The target is a catechol 2,3-dioxygenase-like lactoylglutathione lyase family enzyme from Pseudomonadota.

Target sequence: MLKSLRFGSNDVAKSRAFYDATFAALGVGPSTAPAEYPLILYTLPGGTRFLCGPARDGEVATHANGGTVIFEAPSQEAVTSWHAAGLANGGSDEGAPEPKPQARGAFGAYLRDPDGNKIAAYHGLGMD

Starting minibinder: MSFEEMREAHIRLFERAFRAAGADGDAEEARRRLEAVDNYDDLDQLFVEFMDRLHEAQRRAAQ

A model of the two together, with the target as the first chain:
């Protein structure tokens, strides 16, 4: 069971805009931290906490090479909306919404958030 | 933002918000426990704890 995740951000306002929009596409409520607060907090299905804020060592935040986090989407339409929301809100494309052969045809898409953290959304992952 | 700046921001947030919700005891507890923190791992855990407790206090105040 995953209890929490924390990503580093170099501009928390940009991260809030990105994650508010992309999590909304997945049916997750907006950050529960106050507006303009320098740390953002989401509660994901199952109770997992997602935090995003400045790097703990005070340096420029970096993303893990080889790290990828996959979110479950409630539908194929949610995957498509999630991907579009990310592109509109400072993210970048890492794989268009489509059935993925490497995932046995599950419908998925990939993004990088504004700080380069790699993420994906999939519908039907682990189903046949 | 430095560790000390983030800790102070948390203290200010929770103290003010708990008092606005009528939860003065929680405001005093938040200041005390956040002032004692000396590392980011504990700071993040207290942030999650006090955000949950703040939401509960605000919900209770709205009834």
């Amino acid at each position: 069971m995953l209890k929490s995740l924390r990503f580093g951000s170099n501009d928390v306002a940009k991260s809030r805009a990105f994650y508010d929009a992309t999590f909304a596409a997945l049916g997750v409520g907006p950050s529960t931290a106050p507006a303009e607060y320098p740390l953002i907090l989401y509660t994901l299905p199952g109770g997992t906490r997602f935090l995003c804020g400045p790097a703990r060592d005070g340096e420029v935040a970096t993303h893990a090479n080889g790290g990828t986090v996959i979110f479950e989407a409630p539908s194929q339409e949610a995957v498509t909306s999630w991907h579009a929301a990310g592109l509109a809100n400072g993210g970048s494309d890492e794989g268009a919404p489509e059935p993925k052969p490497q995932a046995r045809g599950a419908f998925g898409a990939y993004l990088r958030d504004p700080d380069g953290n790699k993420i994906a959304a999939y519908h039907g992952l682990g189903m046949d | 933002m430095s560790f000390e700046e983030m800790r102070e921001a948390h203290i200010r947030l929770f103290e003010r918000a708990f008092r606005a919700a009528g939860a003065d005891g929680d405001a005093e507890e938040a200041r005390r426990r956040l002032e004692a923190v000396d590392n980011y791992d504990d700071l993040d855990q207290l942030f999650v704890e006090f955000m949950d407790r703040l939401h509960e206090a605000q919900r209770r105040a709205a009834q």

All structures and outcomes here are computed, so each verdict rests on a predicted interface rather than an experiment.

## Variant 1: Y40A

Tyr40, on helix 3 of the binder, lies against the target's Arg56. With alanine in its place, the design ranks higher and becomes the parent for the next mutation. Ala40 still touches Arg56, which suggests that the large ring is unnecessary for this contact.

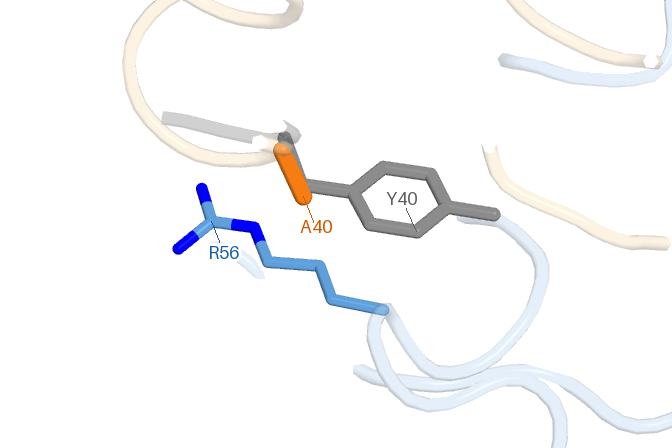
Y40A beside target Arg56, with the old side chain in gray, the new one in orange and target residues in blue. Only one of the repeated predictions is pictured each time, with dashes for its possible hydrogen bonds; only those that persist from model to model count as bonds in the text.

## Variant 2: H10L

Leucine replaces His10 of helix 1, which rests against target Tyr37 and hydrogen-bonds to it. Predicted binding is reduced, and the parent stays. The variant cannot be placed reliably on the target, possibly because leucine has neither the flat ring nor the polar atoms of histidine.

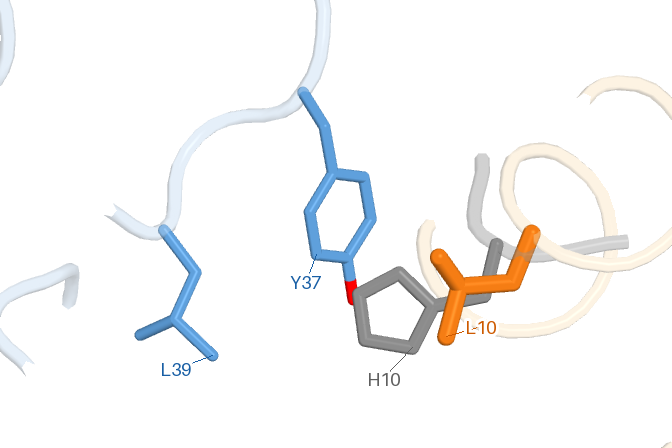
H10L with target Tyr37 and Leu39.

## Variant 3: D41E

The binder's Asp41 forms a salt bridge with target Arg56. When it is lengthened to glutamate, the modelled interface improves, and the mutation is kept. Glu41 lies against Arg56 without the salt bridge, so although the negative charge remains, the contacts do not explain the gain.

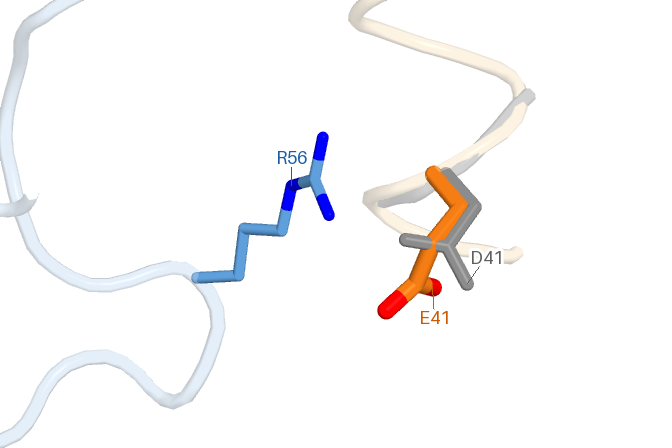
D41E next to target Arg56.

## Variant 4: D52G

Glycine removes the side chain of binder Asp52, which is salt-bridged to target Arg49. This variant ranks lower. Gly52 makes no stable contact, and binder His55 loses its hold on target Thr32, although binder Asp44 gains contact with target Arg6. The missing charge pair is a likely cause, and glycine may also loosen the helix.

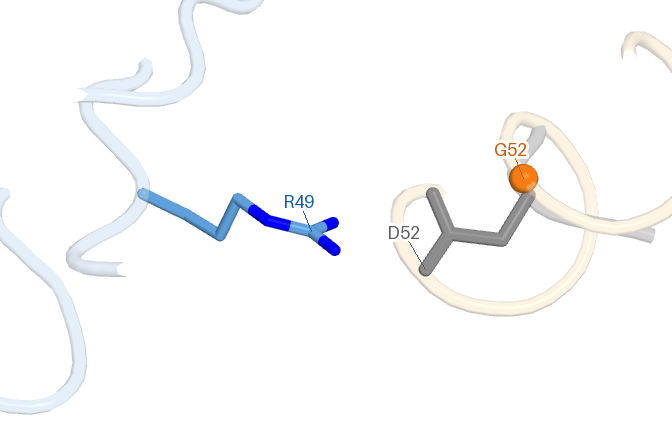
D52G opposite target Arg49.

## Variant 5: H10Y

Binder His10, hydrogen-bonded to target Tyr37, becomes tyrosine. Predicted binding is essentially unchanged, and histidine is retained. Tyr10 meets target Pro38, while binder Leu13, Phe14 and Phe47 gain contacts with target Glu36, Tyr37 and Ala33, respectively. Leu13 leaves target Pro34, and binder Ala9 loses its backbone hydrogen bond to Tyr37. The gains and losses appear to cancel.

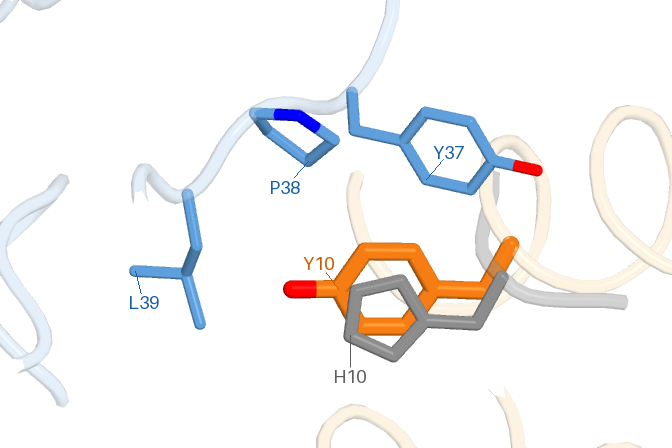
H10Y among target Tyr37, Pro38 and Leu39.

## Variant 6: H55N

His55 of helix 3 touches target Thr32 and hydrogen-bonds to its backbone. An asparagine here ranks about level with the parent and is not adopted. Asn55 only grazes Thr32, while binder Asp44 gains contact with target Arg6. Either the hydrogen bond contributes little or the new contact offsets its loss.

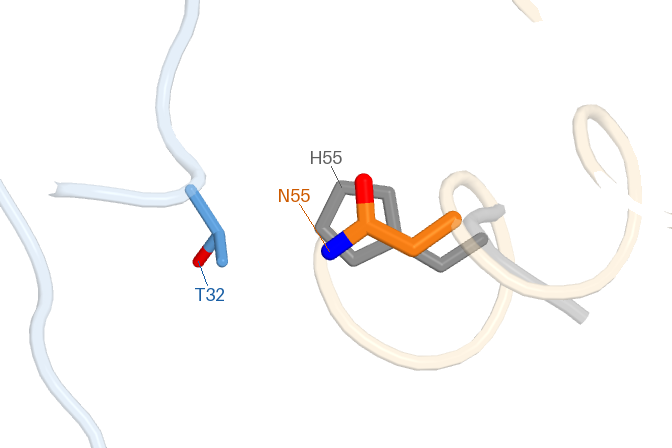
H55N near target Thr32.

## Variant 7: V48M

The binder's Val48 sits against Arg49 and Leu51 on a target strand. On mutation to methionine, the modelled interface deteriorates. Met48 touches the same two residues, so the contacts offer no clear reason, though a compact side chain may fit here more easily than a long, flexible one.

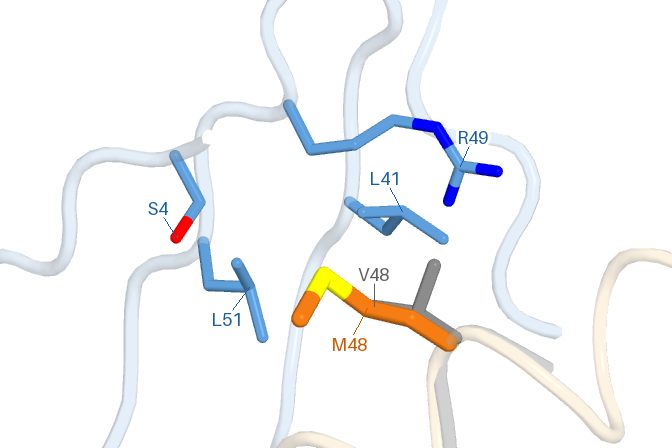
V48M facing target Ser4, Leu41, Arg49 and Leu51.

## Variant 8: D52W

Tryptophan takes the place of binder Asp52, the salt-bridge partner of target Arg49. The variant ranks far lower, and no dependable arrangement of the complex emerges. Like glycine, tryptophan gives up the charge pair, and its bulk may account for the heavier penalty.

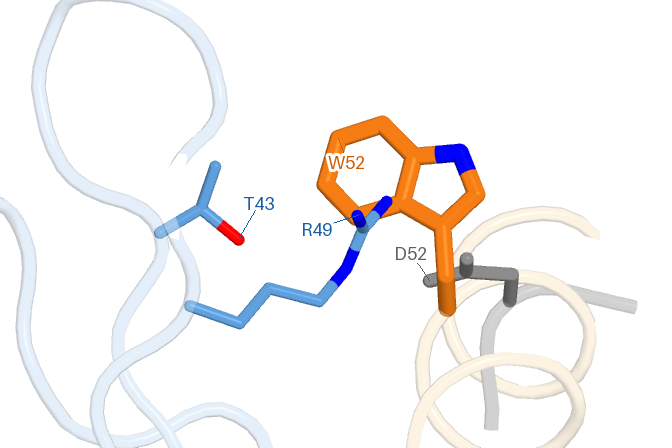
D52W with target Thr43 and Arg49.

## Variant 9: L13M

Leu13 of helix 1 contacts Pro34 and Tyr37 in a target loop. Exchanging it for methionine leaves predicted binding about the same, and the parent stands. Met13 keeps both contacts, suggesting that the loop has no particular need for leucine's branched shape.

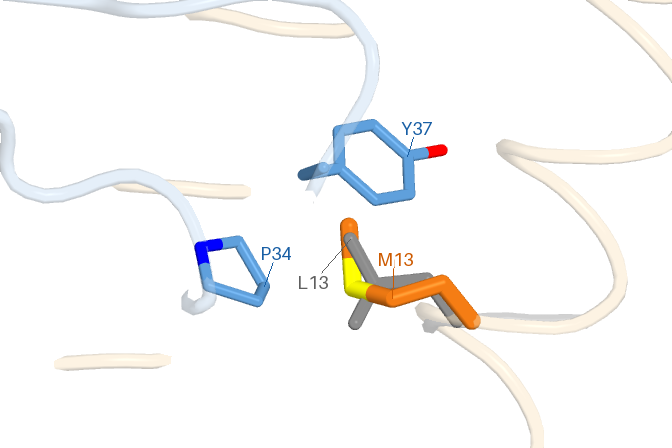
L13M beside target Pro34 and Tyr37.

## Variant 10: E41K

Lysine reverses the charge of binder Glu41, which lies against target Arg56. Predicted binding is sharply reduced, and the binder's position becomes uncertain. Repulsion between the positively charged lysine and arginine is the likely reason.

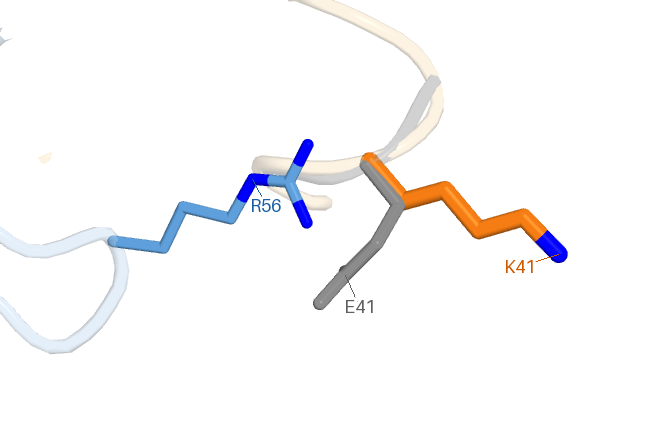
E41K near target Arg56, with the variant superimposed on the parent's pose.

## Variant 11: E41M

The same glutamate beside target Arg56 now becomes the uncharged methionine. The design ranks lower, so Glu41 stays. Met41 scarcely reaches Arg56, binder His55 loses its contacts with target Thr32, and binder Asp44 gains one with target Arg6. Taken with the lysine result, this suggests that negative charge helps here even without a salt bridge.

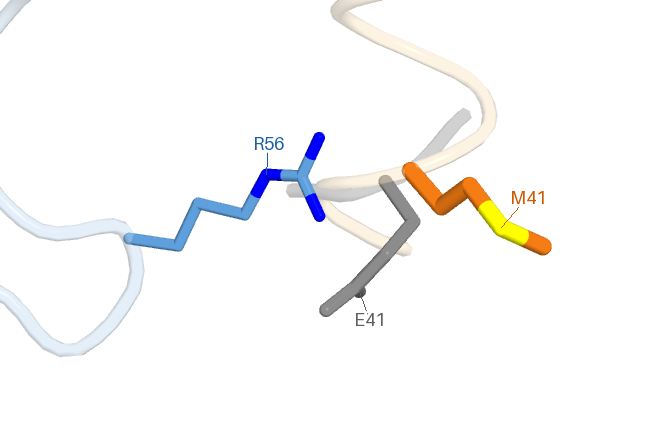
E41M alongside target Arg56.

## Variant 12: L13N

Binder Leu13, in contact with target Pro34 and Tyr37, changes to the smaller, polar asparagine. The modelled interface improves, making this the new parent. Asn13 touches target Glu36 and Tyr37, with a hydrogen bond to the Glu36 backbone and a backbone hydrogen bond to Tyr37.

Its neighbors adjust too: binder Ala9 and His10 trade their hydrogen bonds to Tyr37 for contact with target Pro38, and binder Met6 reaches target Leu39. The gain plausibly comes from an amide that can pair with the loop's backbone, as leucine and methionine side chains cannot.

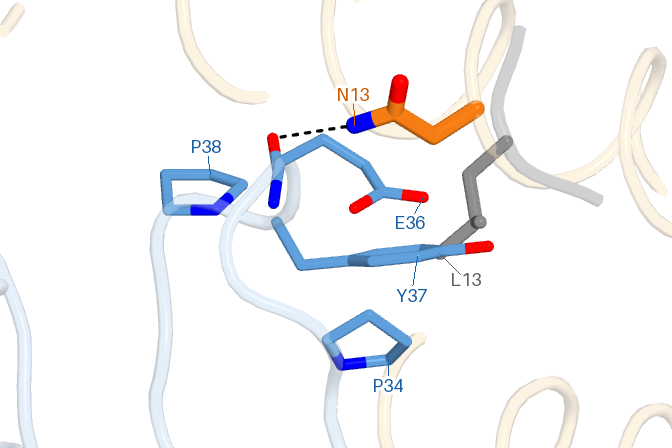
L13N with target Pro34, Glu36, Tyr37 and Pro38.

## Variant 13: H10M

Binder His10, now resting on target Pro38, is mutated to methionine. Predicted binding is greatly reduced, and the complex has no well-defined geometry. Leucine also fares poorly here whereas tyrosine is tolerated, both in earlier parents, which points to a preference for a flat ring.

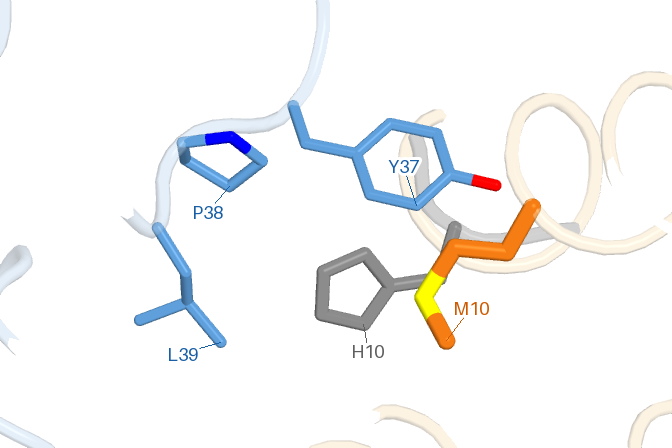
H10M near target Tyr37, Pro38 and Leu39.

## Variant 14: F47Y

Phe47 of helix 3 nestles among target Ala33, Tyr37, Leu39 and Leu41, and tyrosine adds a hydroxyl to its ring. The modelled interface deteriorates severely, leaving the binder's placement in doubt. This largely nonpolar patch probably lacks either the room or a hydrogen-bond partner for the hydroxyl.

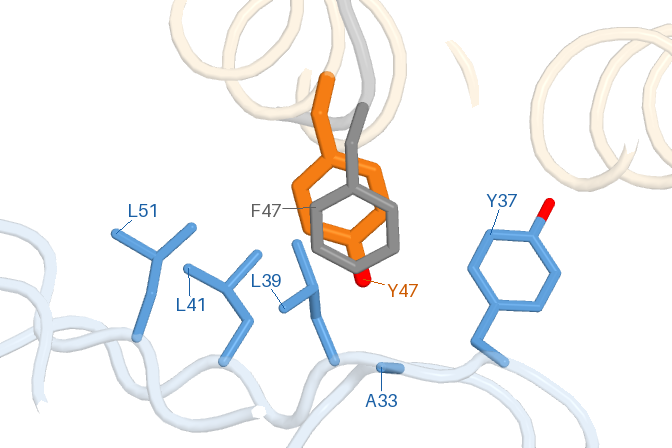
F47Y among target Ala33, Tyr37, Leu39, Leu41 and Leu51.

## Variant 15: A17D

Ala17 of helix 1 makes only glancing contact with target Tyr37. With aspartate here, predicted binding is improved, and the mutation is carried forward. Asp17 lies against Tyr37 and hydrogen-bonds to it, so the longer, polar side chain seems to turn a marginal contact into a useful one.

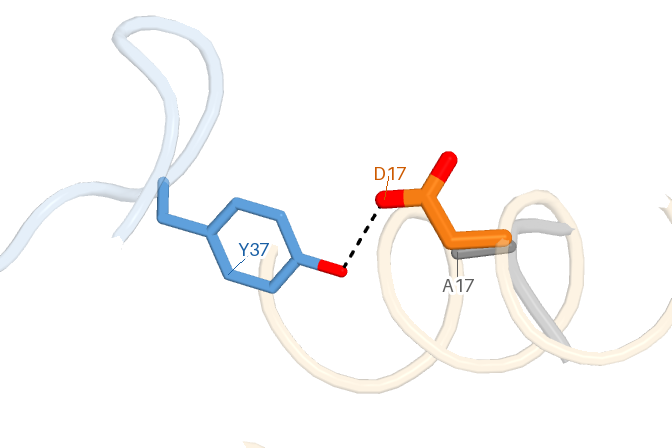
A17D beside target Tyr37.

## Variant 16: N13E

Glutamate replaces binder Asn13, which hydrogen-bonds to target Tyr37 and to the backbone of target Glu36. The variant ranks far below the parent and is dropped. Glu13 still touches both residues and keeps the backbone hydrogen bond to Tyr37, but the bond to Glu36 is gone. The likely reason is that a carboxylate cannot donate a hydrogen bond as an amide does, and it may also repel Glu36. A new salt bridge from binder Arg16 to Glu36 does not make up the difference.

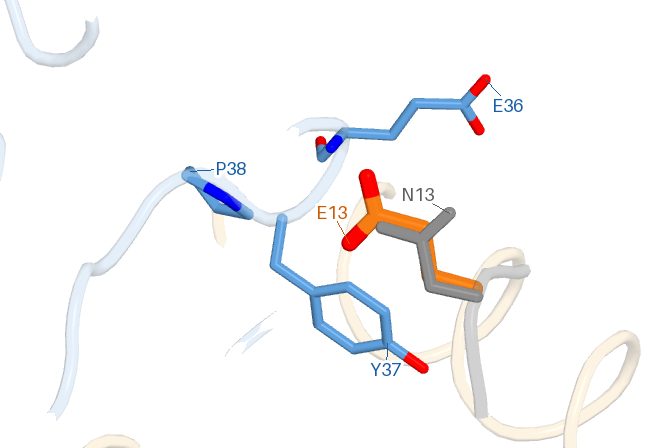
N13E with target Glu36, Tyr37 and Pro38.

## What the target asks of a binder

The best design carries Y40A+D41E+L13N+A17D. It ranks far higher than the starting binder, and its interface is predicted with confidence.

Final sequence: MSFEEMREAHIRNFERDFRAAGADGDAEEARRRLEAVDNAEDLDQLFVEFMDRLHEAQRRAAQ

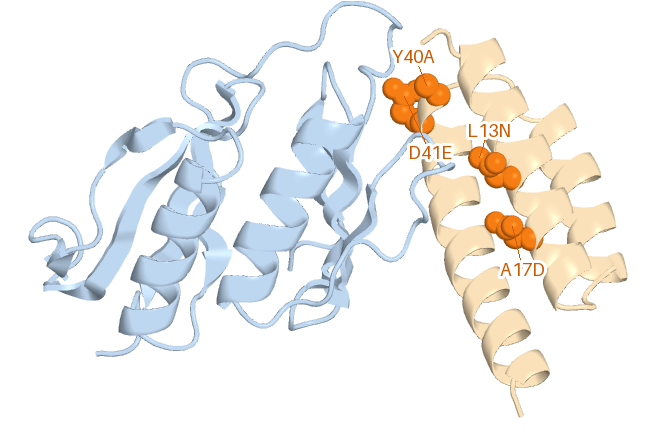
The final complex, with the target in pale blue, the binder in pale orange and the mutated side chains as orange spheres.

Along the target loop from Glu36 to Pro38, the predictions favor short polar side chains and a ring on helix 1: Asn13 for the Glu36 backbone, Asp17 for Tyr37 and His10 against Pro38. On helix 3, they favor Phe47 on the nonpolar patch around target Leu39 and Leu41, with the compact Val48 beside it. Acidic binder residues flank this core, with Glu41 at target Arg56 and Asp52 at target Arg49, while alanine suffices at position 40. Binder Asp44, which bridges target Arg6 and Arg56, and Met51, which shares the nonpolar patch, also belong to the interface but are untested.

The predictions disfavor leucine or methionine at binder position 10, glutamate at 13, a ring hydroxyl at 47, methionine at 48, and loss of the negative charge at 41 or 52.